Scientist: Which surface does the binder cover on this PH domain-containing protein from Euplotes crassus?

Colleague: An exposed loop bearing an arginine and two aromatic side chains, plus neighbouring strands and loops. All structures and outcomes here are computed, not measured.

Scientist: The target sequence is: MEQTGHTVDLAEIDPSELSAEEIEKEGWLYKESRFWKVWRKRWCVLTKKNITFGGKTMPTSHSWLFTFDSESWQTDGKPPTEKICMGLCRTVKSIEDEVNKENAFKIDIDGTPFRFQAESYADKEQWIGGLGRAMIKKTVMLDNQMDNLPDFL

The starting minibinder, with three helices, is: MSVEELRRQLTEVIARMNEAIEHPGIVDDEEDGDEFLRLRAEAERNPEISEAERATIEDVYRRAQ

Predicted structure:
């Protein structure tokens, strides 16, 4: 019954307006497809927090993960194959034994897994680190300073 | 099947699939995926399906695969 994902801003985001300074990491990953669970190569783009798409400030400070058919995503006019708000993500973890694939990892959104495989161990660790940081929401605390911040901060 | 029935079934399955694609927390239904593939094959064989309709079908396939 987790409802937090439905209260996060789900405003349509047009990634074609991202600048290079707004991208945290991008690169090829193999991704398990929706519906048929086939592993496909996708160009993945992780954004920084607090980005401004085409001069518009996003209502939230969340990072986003987009996946595309190709690395020429900004010019080909096709929408992304995935648009994932990292504020909805609760876990990122290695799954190499679960899927019997080296460098495999997943993110989980309300019990829905999105599974990926990096091309190298170093790239997997970079993706996991970036995605882990993207899950952390920075909150301004007033008067009632929280002494026990969430463990992942 | 008739083109009208094909269009109706495609519209319904595409709507369910788009809901799951657009909302990551909604679970993918493999039965919808399989129904979509069957209807897509029917559409490929039906000359009455327009190019605009084919483009819609292929975009859904691209995002779902």

What about swapping binder Ala20 to Val, Gly33 to Leu and Leu37 to Glu?

Colleague: Ala20's backbone hydrogen-bonds to target Arg34, Gly33 grazes target Phe35 and Trp36, and Leu37 rests against that tryptophan. The variant is predicted to be severely damaging, with no reliable binding pose. Crowding or charge beside the aromatic rings could be responsible.

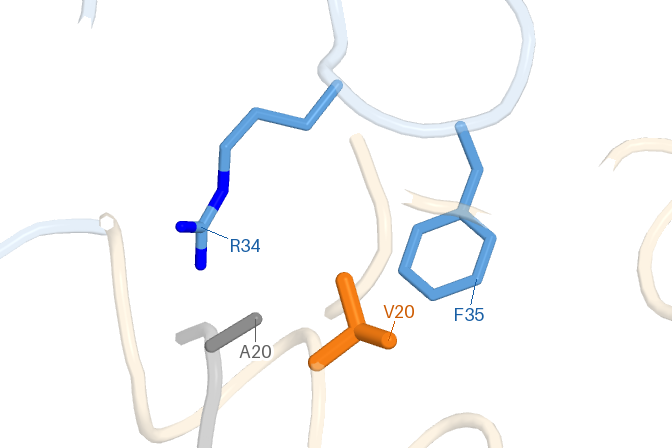
Binder Ala20 to Val by target Arg34 and Phe35, with old side chains gray, new ones orange and target residues blue. Dashes in these pictures mark polar contacts in a single prediction; the text goes by what most predictions agree on, which may be fewer bonds.

Scientist: And binder Asp34 to Gln? The aspartate brushes target Trp36.

Colleague: That is predicted to be tolerated, ranking about level with the parent sequence, which stays. Glutamine also just brushes the ring, so it probably adds little.

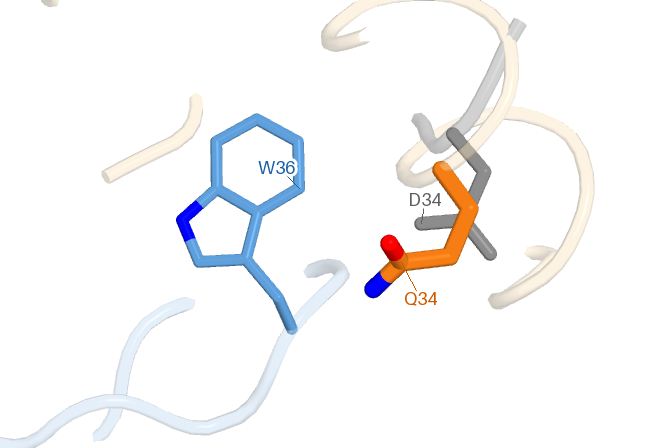
Binder Asp34 to Gln by target Trp36.

Scientist: What about binder Gly25 to His, Gly33 to Phe and Ala64 to Lys?

Colleague: Gly25 skims target Ile109, Asp110 and Thr112, Gly33 skims Phe35 and Trp36, and Ala64 sits against both rings. Together they are predicted to be very damaging, leaving no credible pose. Each adds bulk, so space may be short.

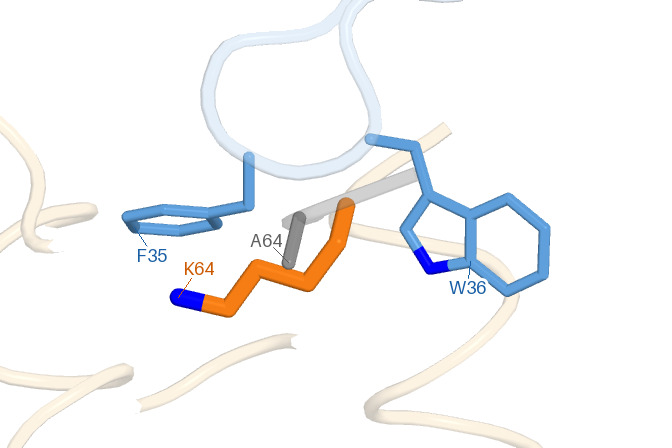
Binder Ala64 to Lys by target Phe35 and Trp36.

Scientist: Suppose binder Asp28 goes to Phe, and Gly33 to Glu?

Colleague: Asp28, in the binder's loop, lies against target Arg34 and Phe35, forming a salt bridge with the arginine. Gly33 borders the aromatic pair. The prediction is heavily damaging, without a dependable pose. Phenylalanine cannot hydrogen-bond to arginine, though either swap could be responsible.

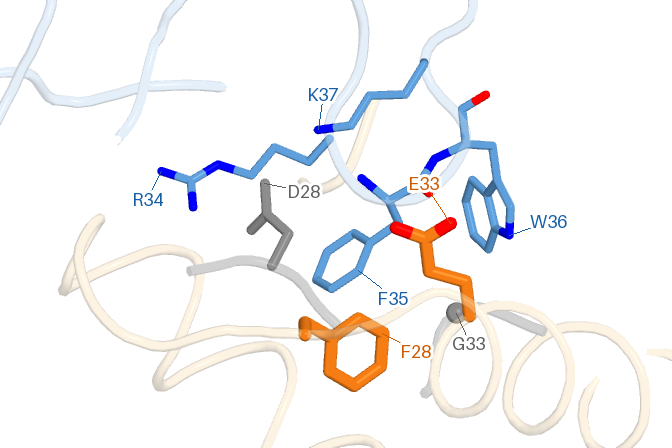
Binder Asp28 to Phe and Gly33 to Glu, overlaid on the earlier pose, by target Arg34, Phe35, Trp36 and Lys37.

Scientist: What about only Gly25 to Val, where the binder skims target Ile109, Asp110 and Thr112?

Colleague: It is predicted to be severely damaging, and no convincing pose emerges. The loop may need glycine's small size or its unusual backbone angles.

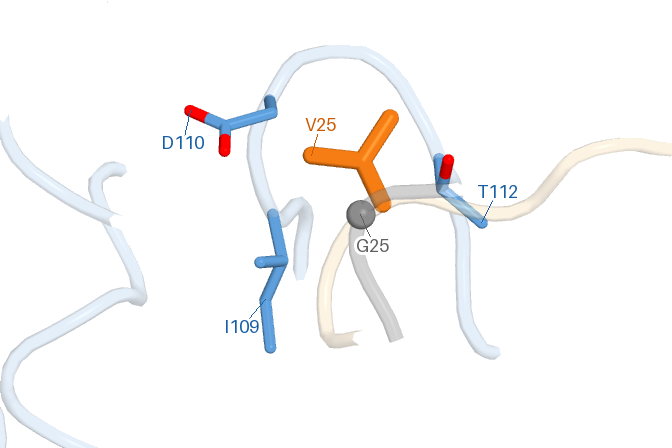
Binder Gly25 to Val, overlaid on the earlier pose, by target Ile109, Asp110 and Thr112.

Scientist: And binder Arg62 to Glu?

Colleague: From the third helix, Arg62 contacts target Asp69, Lys78 and Pro79, with a salt bridge to Asp69 and a hydrogen bond to Pro79's backbone. Reversing its charge is predicted to be highly damaging, with no trustworthy pose. Glutamate can make neither bond and probably repels Asp69.

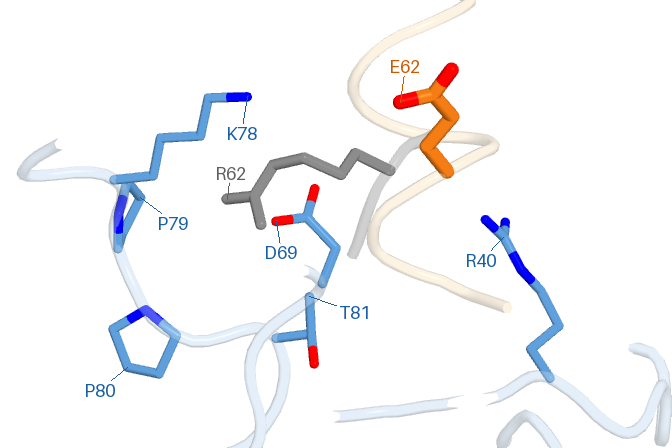
Binder Arg62 to Glu by target Asp69, Lys78 and Pro79.

Scientist: How about Val27 to Lys, a binder loop position without lasting target contact?

Colleague: This swap is predicted to be advantageous and enters the parent sequence. Lysine makes no lasting contact here either, so the contacts don't explain the gain.

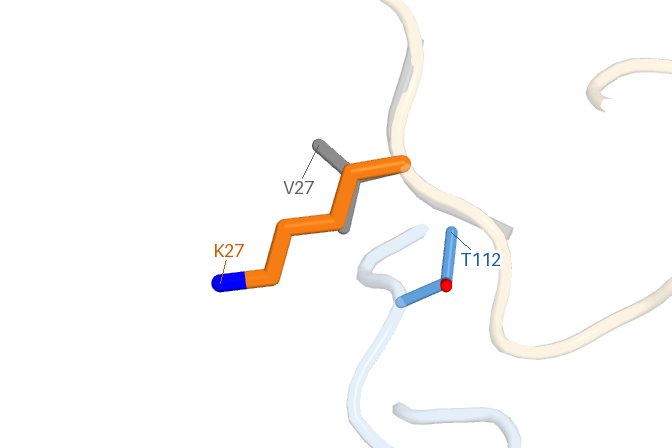
Binder Val27 to Lys by target Thr112.

Scientist: What of binder Ile21 to Thr, Asp28 to Ser and Asp34 to Pro?

Colleague: Ile21 and Asp28 both lie against target Arg34 and Phe35, and binder Asp34 now hydrogen-bonds to target Trp36. The combination is predicted to be very damaging, yielding no reliable pose. Shorter side chains may lose packing, or proline may disturb the second helix.

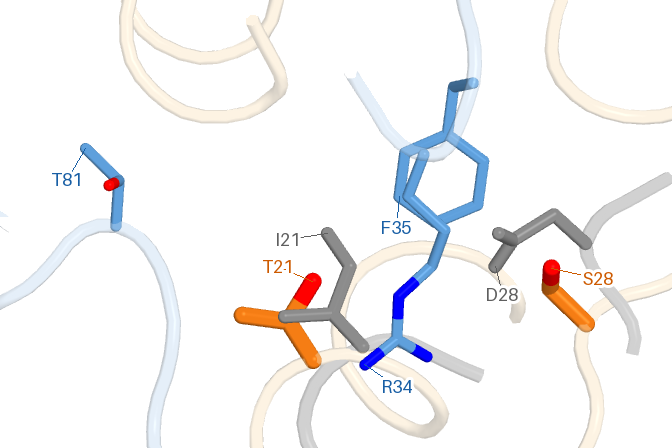
Binder Ile21 to Thr and Asp28 to Ser by target Arg34 and Phe35.

Scientist: And binder Asp28 to Tyr, Gly33 to Phe and Asp59 to Leu?

Colleague: Asp28 pairs with target Arg34, Gly33 borders the aromatic pair, and Asp59 grazes target Pro79. Again the prediction is severely damaging, with no credible pose. Added rings may crowd the target loop, but no swap is isolated.

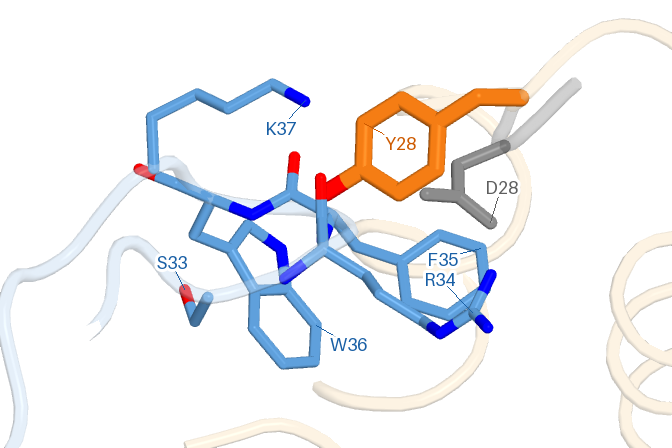
Binder Asp28 to Tyr, overlaid on the earlier pose, by target Arg34, Phe35 and Trp36.

Scientist: What about binder Glu22 to Lys? The glutamate lightly touches target Val8, Leu10 and Ala11.

Colleague: It is predicted to be damaging, though less drastically. Lysine only grazes Leu10. Such faint contacts explain little, but positive charge may be unwelcome here.

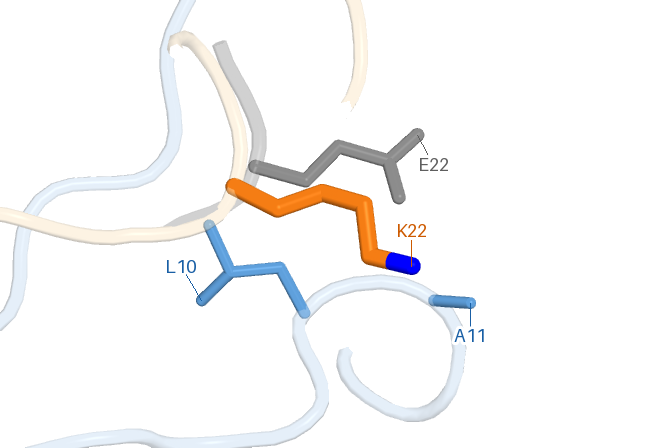
Binder Glu22 to Lys by target Leu10 and Ala11.

Scientist: Suppose binder Ile21 goes to Met, and His23 to Gln?

Colleague: Ile21 packs against target Arg34 and Phe35, its backbone bonding to the arginine, while His23 brushes target Val8 and Leu10. The pair is predicted to be advantageous and is carried forward. Met21 keeps those contacts, Gln23 has no persistent ones, and binder Gly25 gains a backbone hydrogen bond to target Thr112. The loop may settle better, through either swap.

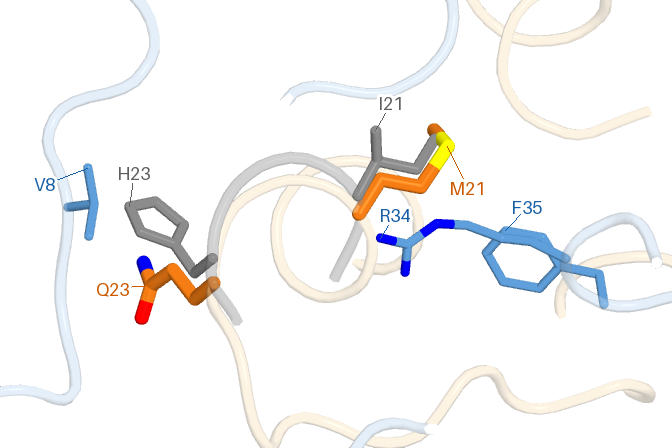
Binder Ile21 to Met and His23 to Gln by target Val8, Arg34 and Phe35.

Scientist: How about binder Pro24 to Ile, Asp28 to Asn, Arg62 to Pro and Arg63 to Met?

Colleague: On the target, Pro24 meets Leu88, Asp28 pairs with Arg34, Arg62 pairs with Asp69, and Arg63 skims Pro80 and Thr81. This variant is predicted to be heavily damaging, lacking a dependable pose. Proline at 62 is a plausible cause, removing a salt bridge and straining a helix.

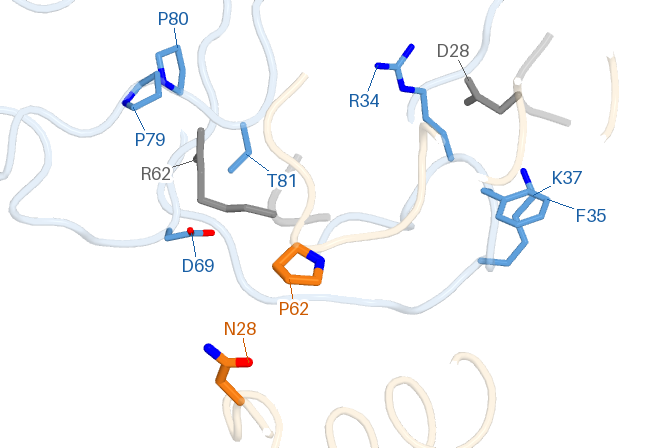
Binder Arg62 to Pro and Asp28 to Asn by target Asp69, Pro79, Arg34 and Phe35.

Scientist: And binder Glu22 to Asp, Pro24 to Gly and Ala55 to Gln?

Colleague: Glu22 grazes target Val8 and Leu10, Pro24 meets Leu88, and Ala55 has no regular contact. They are predicted to be tolerated, with no clear change, so the parent sequence stays. The pose shifts: Asp22 rests against target Lys83, whose backbone bonds to those of binder Met21 and Gly24. Met21 leaves target Arg34 and binder Asp34 loses its bond to target Trp36, perhaps cancelling the gains.

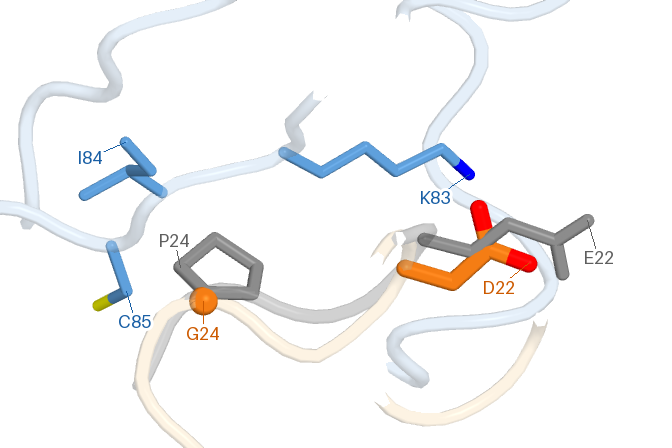
Binder Pro24 to Gly and Glu22 to Asp by target Lys83, Ile84 and Cys85, with the old binder overlaid on the new pose.

Scientist: What about binder Asp34 to Thr, Tyr61 to Phe and Arg62 to Phe?

Colleague: Asp34 hydrogen-bonds to target Trp36, Tyr61 leans on that ring, and Arg62 holds target Asp69 and Pro79. The set is predicted to be strongly damaging. Phe61 still meets Trp36, but Thr34 loses contact and Phe62 retains only target Thr81. The lost polar bonds probably matter.

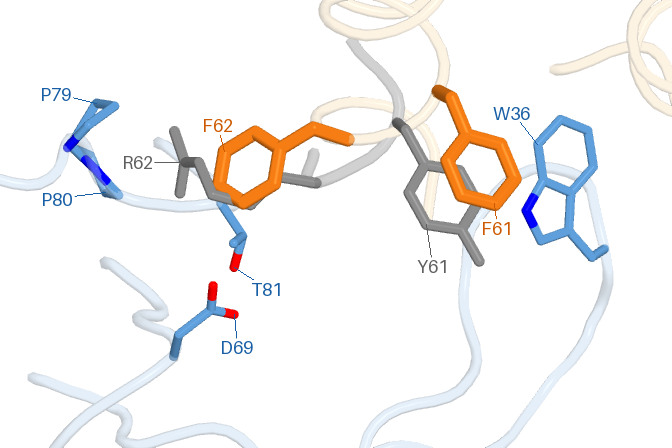
Binder Arg62 to Phe and Tyr61 to Phe by target Trp36, Asp69 and Thr81.

Scientist: And binder Glu22 to Asp and Pro24 to Gly, with Tyr61 to Leu?

Colleague: The old residues touch target Val8 and Leu10, Leu88, and Trp36, respectively. This trio is predicted to be advantageous and updates the parent sequence. The Lys83 contacts return, binder Ala20 and Ile26 take over from Met21 at target Arg34, and Leu61 packs against Trp36. Leucine may suit this arrangement, although the earlier variant also differed at position 55.

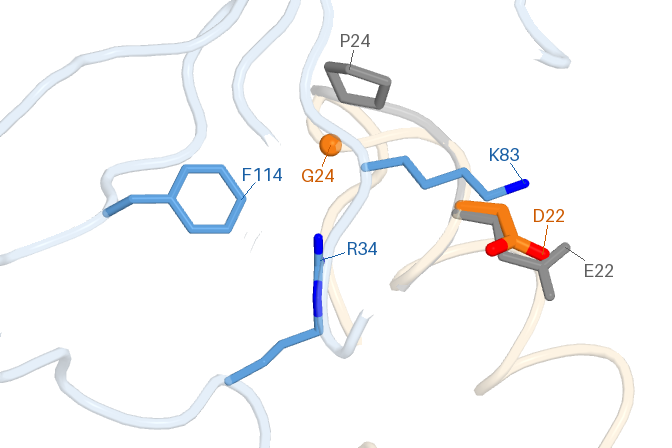
Binder Pro24 to Gly and Glu22 to Asp by target Arg34, Lys83 and Phe114, with the old binder overlaid on the new pose.

Scientist: What of binder Glu19 to Arg, Asp28 to Asn, Ala52 to Glu and Leu61 to Met?

Colleague: Glu19 and Ala52 lack stable contacts, Asp28 pairs with target Arg34, and Leu61 meets Trp36. The variant is predicted to be advantageous and is kept. Asn28 hydrogen-bonds to Arg34, suggesting the salt bridge is dispensable. Met61 stays on Trp36, while Arg19 and Glu52 remain uninvolved. Binder Gln23 gains target Leu10 and Gly24 gains a backbone bond to Cys85, perhaps outweighing binder Arg62's closeness to the like-charged target Lys78. No single swap can be credited.

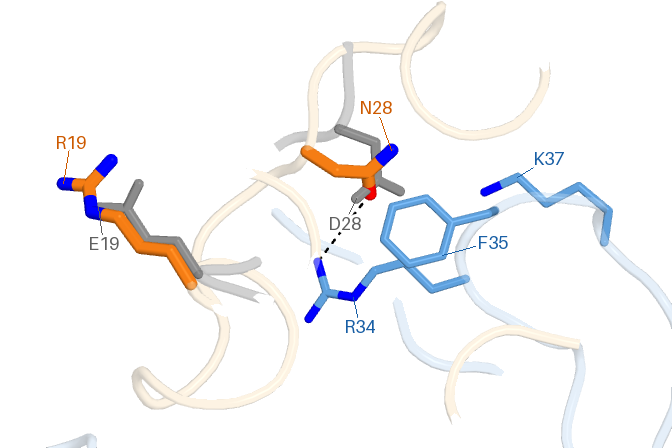
Binder Asp28 to Asn and Glu19 to Arg, with target Arg34, Phe35 and Lys37.

Scientist: Which design is best overall?

Colleague: That last one, predicted to be far better than the start, with a confidently modelled interface: MSVEELRRQLTEVIARMNRAMDQGGIKNDEEDGDEFLRLRAEAERNPEISEEERATIEDVMRRAQ

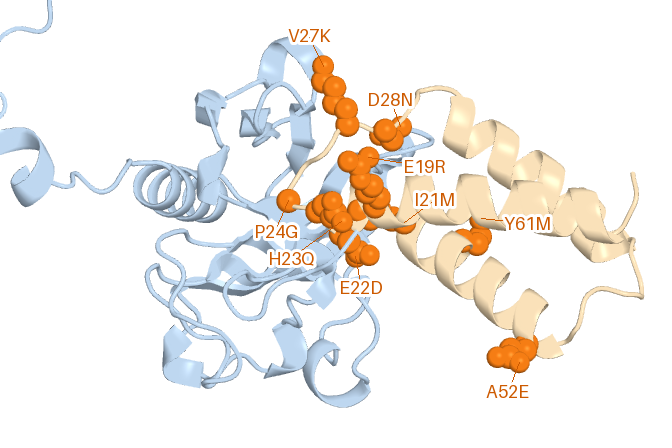
The final complex, target pale blue and binder pale orange, with side chains changed from the start as orange spheres.

Scientist: So what does this target want?

Colleague: The predictions favor hydrophobic cover for target Phe35 and Trp36, from binder Met17, Met21, Phe36, Leu37, Met61 and Ala64. Target Arg34 takes backbone hydrogen bonds and a compact polar partner, Asn or Asp, at binder position 28. Target Asp69 and Pro79's backbone call for binder Arg62.

In the best model, binder Asp22 forms a salt bridge with target Lys83, Gly24 bonds to the backbone of Lys83 and Cys85, Gly25 bonds to Thr112, and Lys27 reaches Gly111. The predictions argue against replacing binder Gly25 or Arg62, or putting lysine at 22. Rings at 28, larger residues at 33 and prolines within helices also look risky, though they appear only alongside other swaps.